Scientist: The target is a CopG-like ribbon-helix-helix domain-containing protein from Oscillatoriales.

Target sequence: MYEVNSQLPNLPAKNLKRVTSYVPPNAYNVLEDWAKQEDRTVSNLVSRIVSEAVDAYLAKKTTEDEPSSN

Starting nanobody, numbered sequentially: EVQLVESGGGLVQPGGSLRLSCAASGRTNDISAMAWFRQAPGQEREFVAGIGVILKITLYADSVRGRFTNSRDNSKNTLYLQMNSLRAEDTAVYYCAALVRSFGTPVRAAGAYDYWGQGTLVTVSS

The two are predicted to dock like this:
Amino acid sequence: MYEVNSQLPNLPAKNLKRVTSYVPPNAYNVLEDWAKQEDRTVSNLVSRIVSEAVDAYLAKKTTEDEPSSN
Amino acid sequence: EVQLVESGGGLVQPGGSLRLSCAASGRTNDISAMAWFRQAPGQEREFVAGIGVILKITLYADSVRGRFTNSRDNSKNTLYLQMNSLRAEDTAVYYCAALVRSFGTPVRAAGAYDYWGQGTLVTVSS
């Protein structure tokens, strides 16, 4: 057997995973306009949105619990 | 290449306020997030506050929650840190950092950031 974690997770930084989903047409139209205004492709904009949301989600799980606000 | 220049540091009394600025220049279109870190003598750099460029979601260290406000002016590529109710333990060199990598980056970790400013000293002393 081989030890998996040391080599496979450390493959190139370009080892990206594809995510596929559908959005309502109105949301897609907004994404097109938003991407155009920022000189991005829709795919690039969506990937940045997801990345930022995931980072925020992880950060909130570790620091959102203020002792006084629970 | 991105260049970051911090300003606004100085000497201030406990309870006082300061506003730090960080001007980004160069290839700024690829910046995904910006953050403030600080370093007191003998300590490692500590995350203070971060903000995402796209969604403008802000994150704060517990030690500054409720006292500091992070904001960004997209039109000038400038990050601001409004520091209120300053205390002696806030004394440190404050660094601006920028992240240009794409996904899954632990934004509270200094190692996630690709570009750093030279720092601006904040001294809180009575």

Colleague: All structures and binding changes here are computed predictions, not laboratory measurements.

Scientist: After S32W in CDR1 and T105F in CDR3, how well does the nanobody bind?

Colleague: Probably about as well as before. Both small residues only graze the target. Trp32 now lies against target Arg48 and Ser51, and Phe105 against Asp55 and Ala56. But the pose shifts and binder Phe103 leaves target Ser51, perhaps offsetting the added contact.

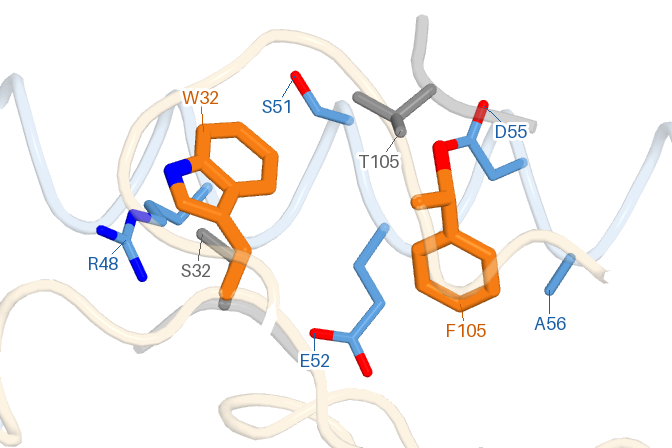
S32W and T105F near target Arg48, Ser51, Glu52, Asp55 and Ala56, with the old binder overlaid on the new pose, old side chains gray, new ones orange and target residues blue. Here and below, any dashes link polar atoms that lie close in one sampled model; the text counts only contacts that most of the models share.

Scientist: How would S32K with F103Y change engagement?

Colleague: Predicted engagement is essentially unchanged. Lys32 reaches target Arg48, while Tyr103 gives up the phenylalanine's contact with Ser51 and just brushes Asp55. Binder Arg108 also loses its hydrogen bond to target Thr63. The starting design remains the reference.

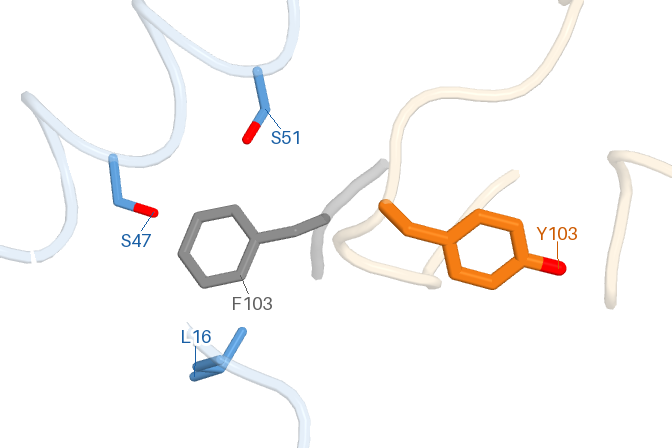
F103Y with target Leu16, Ser47 and Ser51.

Scientist: Is the N29E, L55P variant going to bind worse?

Colleague: Yes, worse is the prediction, and no reliable pose emerges. In the reference, Asn29's backbone hydrogen-bonds to target Arg40. Leu55, in CDR2, nestles against target Ile49, Glu52 and Ala53, with a backbone bond to Glu52. Proline lacks an amide hydrogen and could disrupt that arrangement, though neither edit is tested alone.

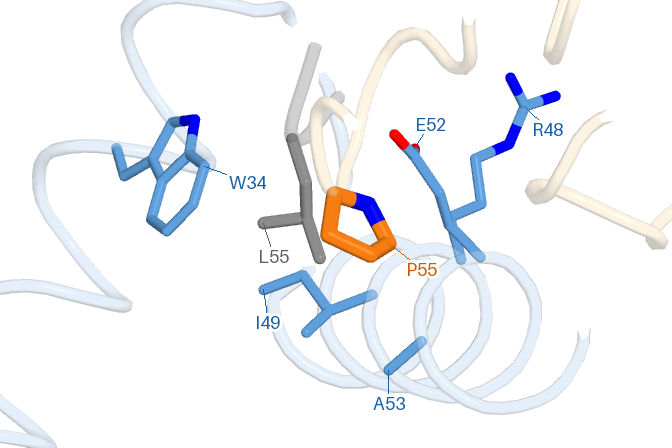
L55P laid onto the earlier pose, with target Trp34, Arg48, Ile49, Glu52 and Ala53.

Scientist: Rate G52F with I57L, both in CDR2, as positive, negative or null for affinity.

Colleague: Null, most likely. Where glycine offered almost nothing, Phe52 covers target Glu52, Asp55 and Ala56, and binder Ile54 gains contact with Glu52. However, Leu57 loosens the hold on Ala56, and the binder loses Leu55's contact with Ile49 and the hydrogen bonds from Lys56 and Arg108. Gains and losses may cancel.

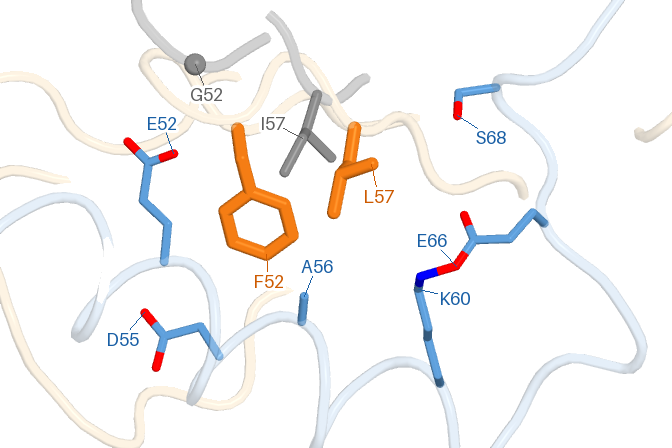
G52F and I57L with target Glu52, Asp55, Ala56, Lys60, Glu66 and Ser68.

Scientist: How well does it bind after L55R and I57V?

Colleague: Probably less well, and the pose is too uncertain to read. Arginine would bring charge to leucine's largely nonpolar seat by target Ile49 and Ala53, while valine shortens the side chain resting on Ala56. Either could contribute.

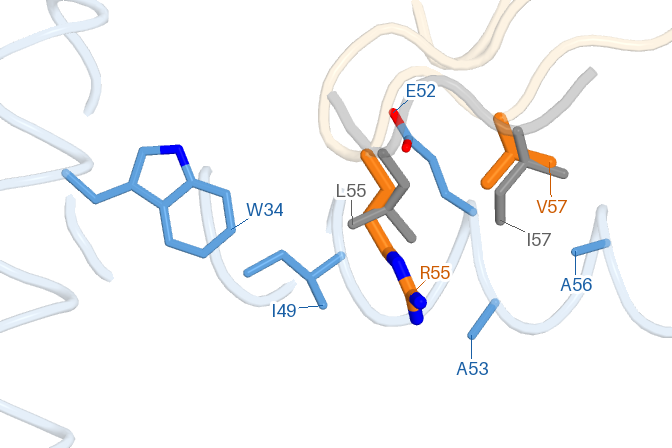
L55R and I57V with target Trp34, Ile49, Glu52, Ala53 and Ala56.

Scientist: What would S32Y alone do to engagement?

Colleague: It leaves modelled engagement about the same. Unlike serine, tyrosine rests against target Arg48 and Glu52 and hydrogen-bonds to Asp55 and the backbone of Ser51 and Glu52. Binder Ile54 and Phe103 gain contacts too, while Lys56 loses its backbone bond. The contacts don't explain the lack of benefit.

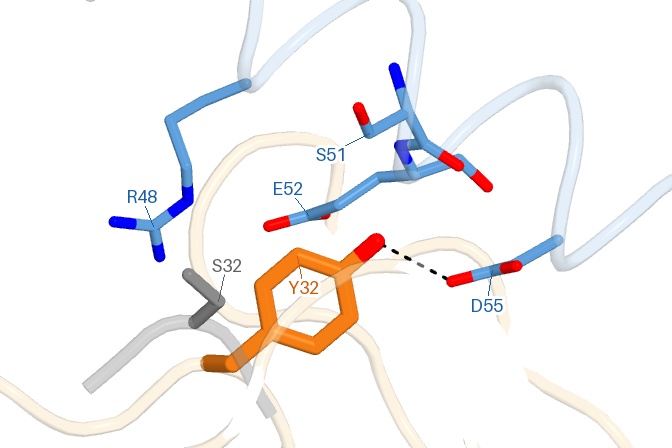
S32Y with target Arg48, Ser51, Glu52 and Asp55.

Scientist: Will the N29F variant bind worse?

Colleague: No, it should bind about equally. This CDR1 position keeps its backbone bond to target Arg40, and the ring adds contact with Asp39 and Arg40. A bond made through the backbone can survive a very different side chain.

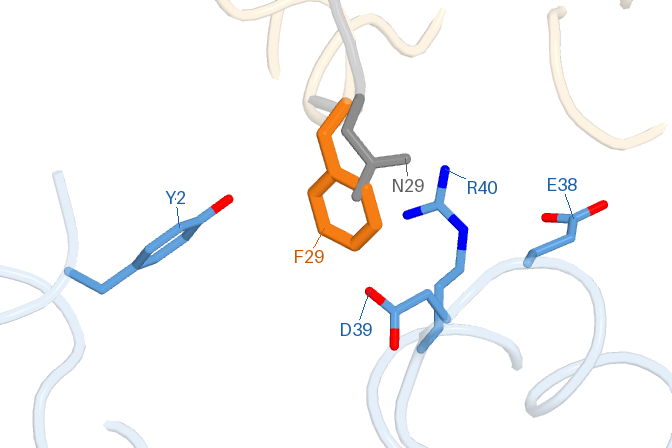
N29F near target Tyr2, Glu38, Asp39 and Arg40, with the old binder overlaid on the new pose.

Scientist: Is the neighboring D30S positive, negative or null?

Colleague: Most likely null. Asp30 only skims target Arg48, so their opposite charges seem to contribute little. Ser30 makes no lasting contact, and binder Phe103 slips off target Ser51. The reference is still the starting design.

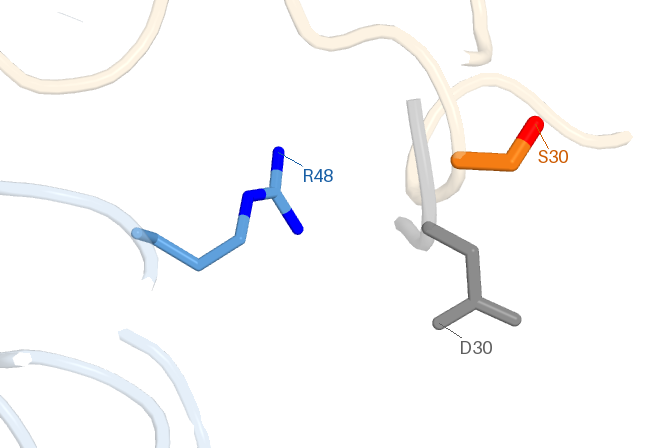
D30S with target Arg48.

Scientist: After G52F and F103H, how well does it bind?

Colleague: Probably better, and this becomes the reference. Phe52 again fills the space over target Glu52, Asp55 and Ala56, while His103 lets go of Ser51. Binder Ser102 gains a hydrogen bond to Asp55 and Ile54 gains contact with Glu52, though Lys56's backbone bond goes. Phe52's added surface is a plausible cause, but its earlier pairing was neutral, so the credit stays with this pair.

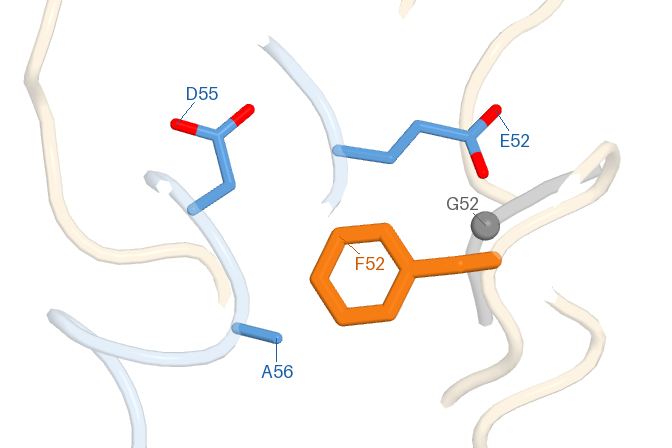
G52F with target Glu52, Asp55 and Ala56.

Scientist: How would S32Y change engagement on this reference?

Colleague: It strengthens predicted engagement and is carried forward. Replacing serine's glancing contact, the tyrosine lies along target Arg48, Ser51, Glu52 and Asp55 and makes the same hydrogen bonds as in its earlier round. Binder Val107 leaves Asp55. Since this edit was neutral before, its value appears to depend on Phe52, His103 or both. Perhaps the rings at binder positions 32 and 52 work together on the same stretch of helix.

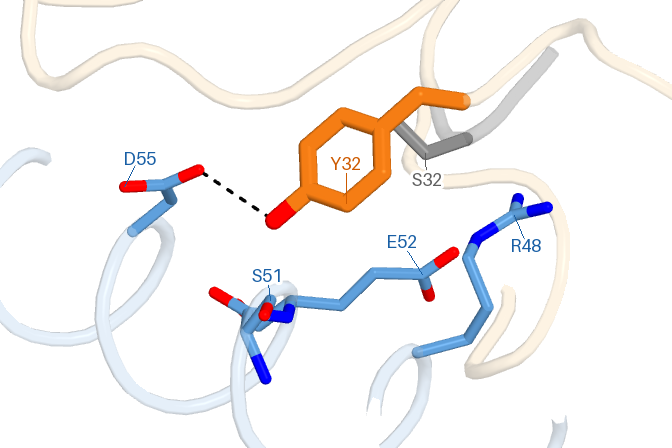
S32Y with target Arg48, Ser51, Glu52 and Asp55.

Scientist: Is the Y32R, I54L variant going to bind worse?

Colleague: Yes, it is expected to. Arg32 loses tyrosine's hydrogen bonds and puts a positive charge beside target Arg48. In CDR2, Leu54 keeps isoleucine's contacts with Arg48 and Glu52 but not Trp34. Binder Ile31 and Ser102 lose hydrogen bonds, while Asn29 gains one. Repulsion may contribute, although lysine at 32 was tolerated in an earlier pair, where there was no tyrosine to lose.

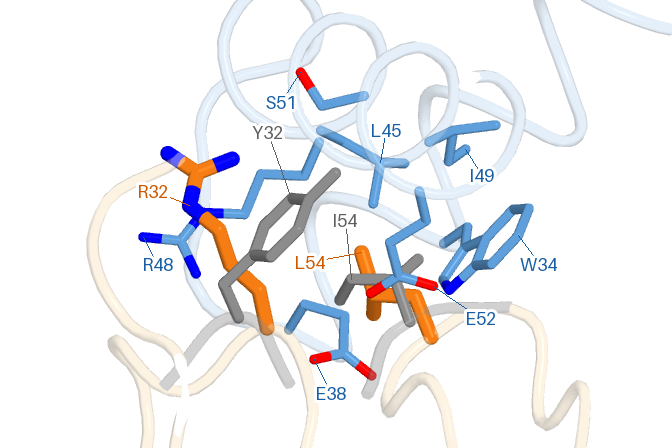
Y32R and I54L with target Trp34, Glu38, Leu45, Arg48, Ile49, Ser51 and Glu52.

Scientist: How do you rate S102T, in CDR3, for affinity?

Colleague: Null, most likely. Threonine retains a hydroxyl but loses serine's hydrogen bond to target Asp55, which suggests that bond is dispensable. The reference keeps Ser102.

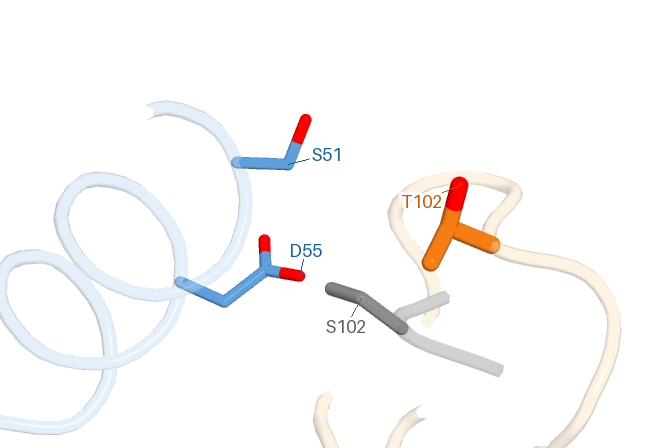
S102T with target Ser51 and Asp55.

Scientist: And how well does it bind after I54T?

Colleague: Probably better than before, so this is the new reference. Isoleucine leaned on target Trp34, Arg48 and Glu52. Threonine keeps the Trp34 contact and the backbone bond to Glu52, and its hydroxyl adds hydrogen bonds to Arg48 and Glu52. A side chain that is part nonpolar and part polar seems to suit this mixed site. That apparently outweighs binder Tyr32 leaving Arg48 and Arg108 losing its bond to Thr63.

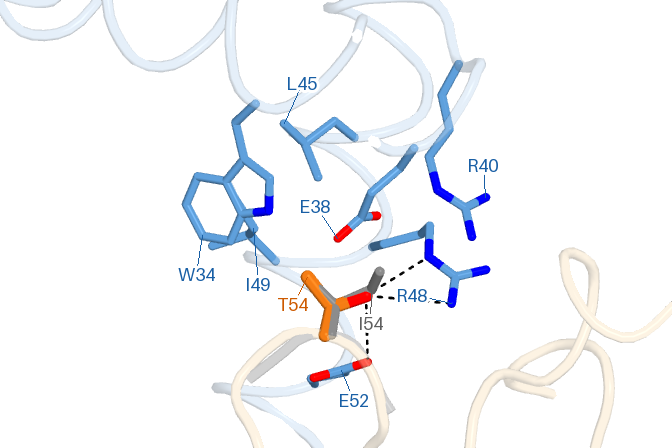
I54T with target Trp34, Glu38, Arg40, Leu45, Arg48, Ile49 and Glu52.

Scientist: How would S102L with R108G affect engagement?

Colleague: They weaken it in the prediction, so the reference stands. Leu102 cannot make serine's bond to target Asp55. Glycine removes Arg108's contact with target Thr63 and its bond to the Ala59 backbone, and binder Leu59 comes away from target Lys60. Since losing the Ser102 bond was harmless earlier, leucine's bulk or the missing arginine seems a likelier cause.

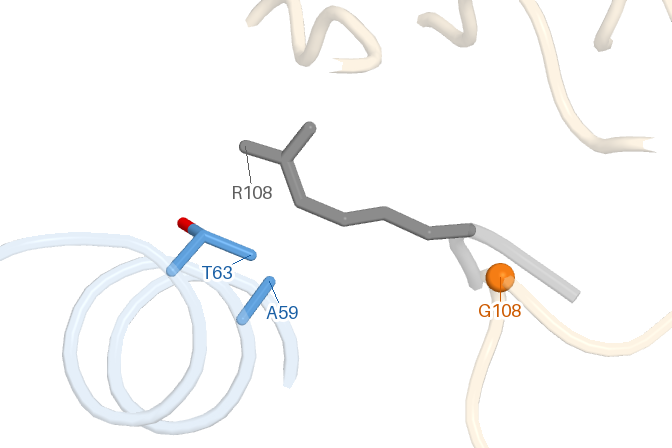
R108G with target Ala59 and Thr63.

Scientist: Does the Y32Q, T54S variant bind worse?

Colleague: Yes, it is predicted to be far worse, and the reference stays. Gln32 hardly reaches the helix that tyrosine covered and hydrogen-bonded to. Ser54 bonds to target Glu38 and Arg48 and keeps the backbone bond to Glu52, but loses the side-chain bond to Glu52 and, lacking threonine's methyl, the Trp34 contact. Binder Val107 regains Asp55, while Leu59 leaves Lys60. Polar groups alone seem insufficient, though the two edits' shares can't be separated.

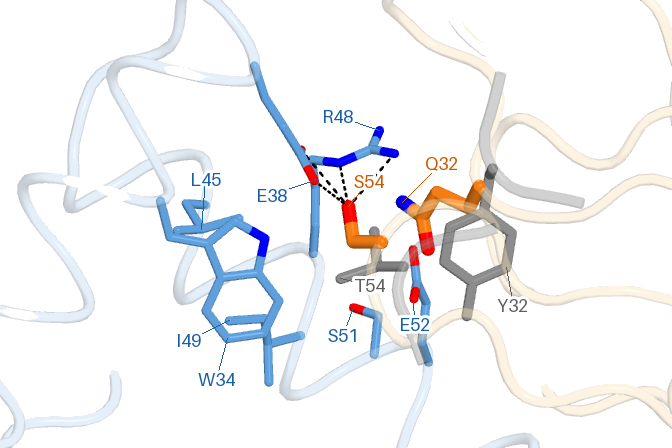
Y32Q and T54S with target Trp34, Glu38, Leu45, Arg48, Ile49, Ser51 and Glu52.

Scientist: Is R101S, in CDR3, positive, negative or null?

Colleague: Most likely null, so Arg101 stays. It touches target Lys14, bringing two positive charges together. Serine removes both the contact and any repulsion, which may balance out.

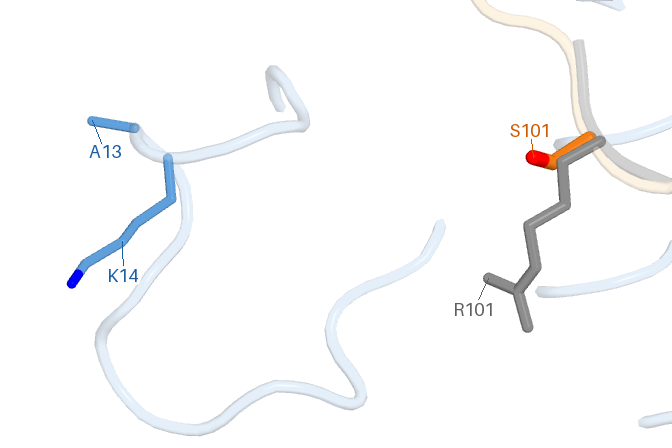
R101S with target Ala13 and Lys14.

Scientist: Which design is best overall?

Colleague: The one carrying S32Y, G52F, I54T and F103H. It is predicted to bind far better than the start, with moderate confidence in its interface.

Final sequence: EVQLVESGGGLVQPGGSLRLSCAASGRTNDIYAMAWFRQAPGQEREFVAGIFVTLKITLYADSVRGRFTNSRDNSKNTLYLQMNSLRAEDTAVYYCAALVRSHGTPVRAAGAYDYWGQGTLVTVSS

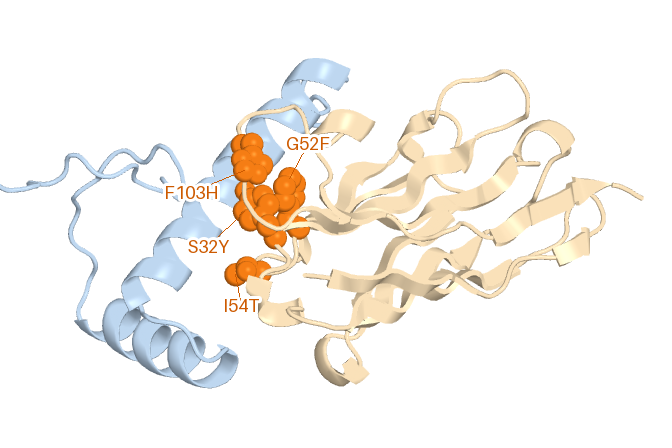
The final complex, with the target pale blue, the binder pale orange and side chains that differ from the start as orange spheres.

Scientist: So what does this target want from a binder?

Colleague: The predictions favor close coverage of the target helix from Arg48 to Thr63, especially around Glu52 and Asp55. At binder position 32 they favor tyrosine, offering both a ring and hydrogen bonds, once Phe52 and His103 are present. Phe52 lies across target Glu52, Asp55 and Ala56. Position 54 suits threonine, with a nonpolar part for target Trp34 and a hydroxyl for Arg48 and Glu52.

Around that core, they favor keeping binder Leu55 against target Ile49 and Ala53, Ile57 against Ala56, and Arg108 by Ala59 and Thr63. Binder positions 29, 30 and 101 each tolerate the single edit tried, as does 102 with threonine.

The edits to avoid are proline or arginine at 55, trading Tyr32 for arginine or glutamine, leucine or serine at 54, and Leu102 with Gly108. All come from paired edits, so individual blame is uncertain. Extra contacts alone often leave predicted binding unchanged, and a side chain's worth can depend on the rest of the binder.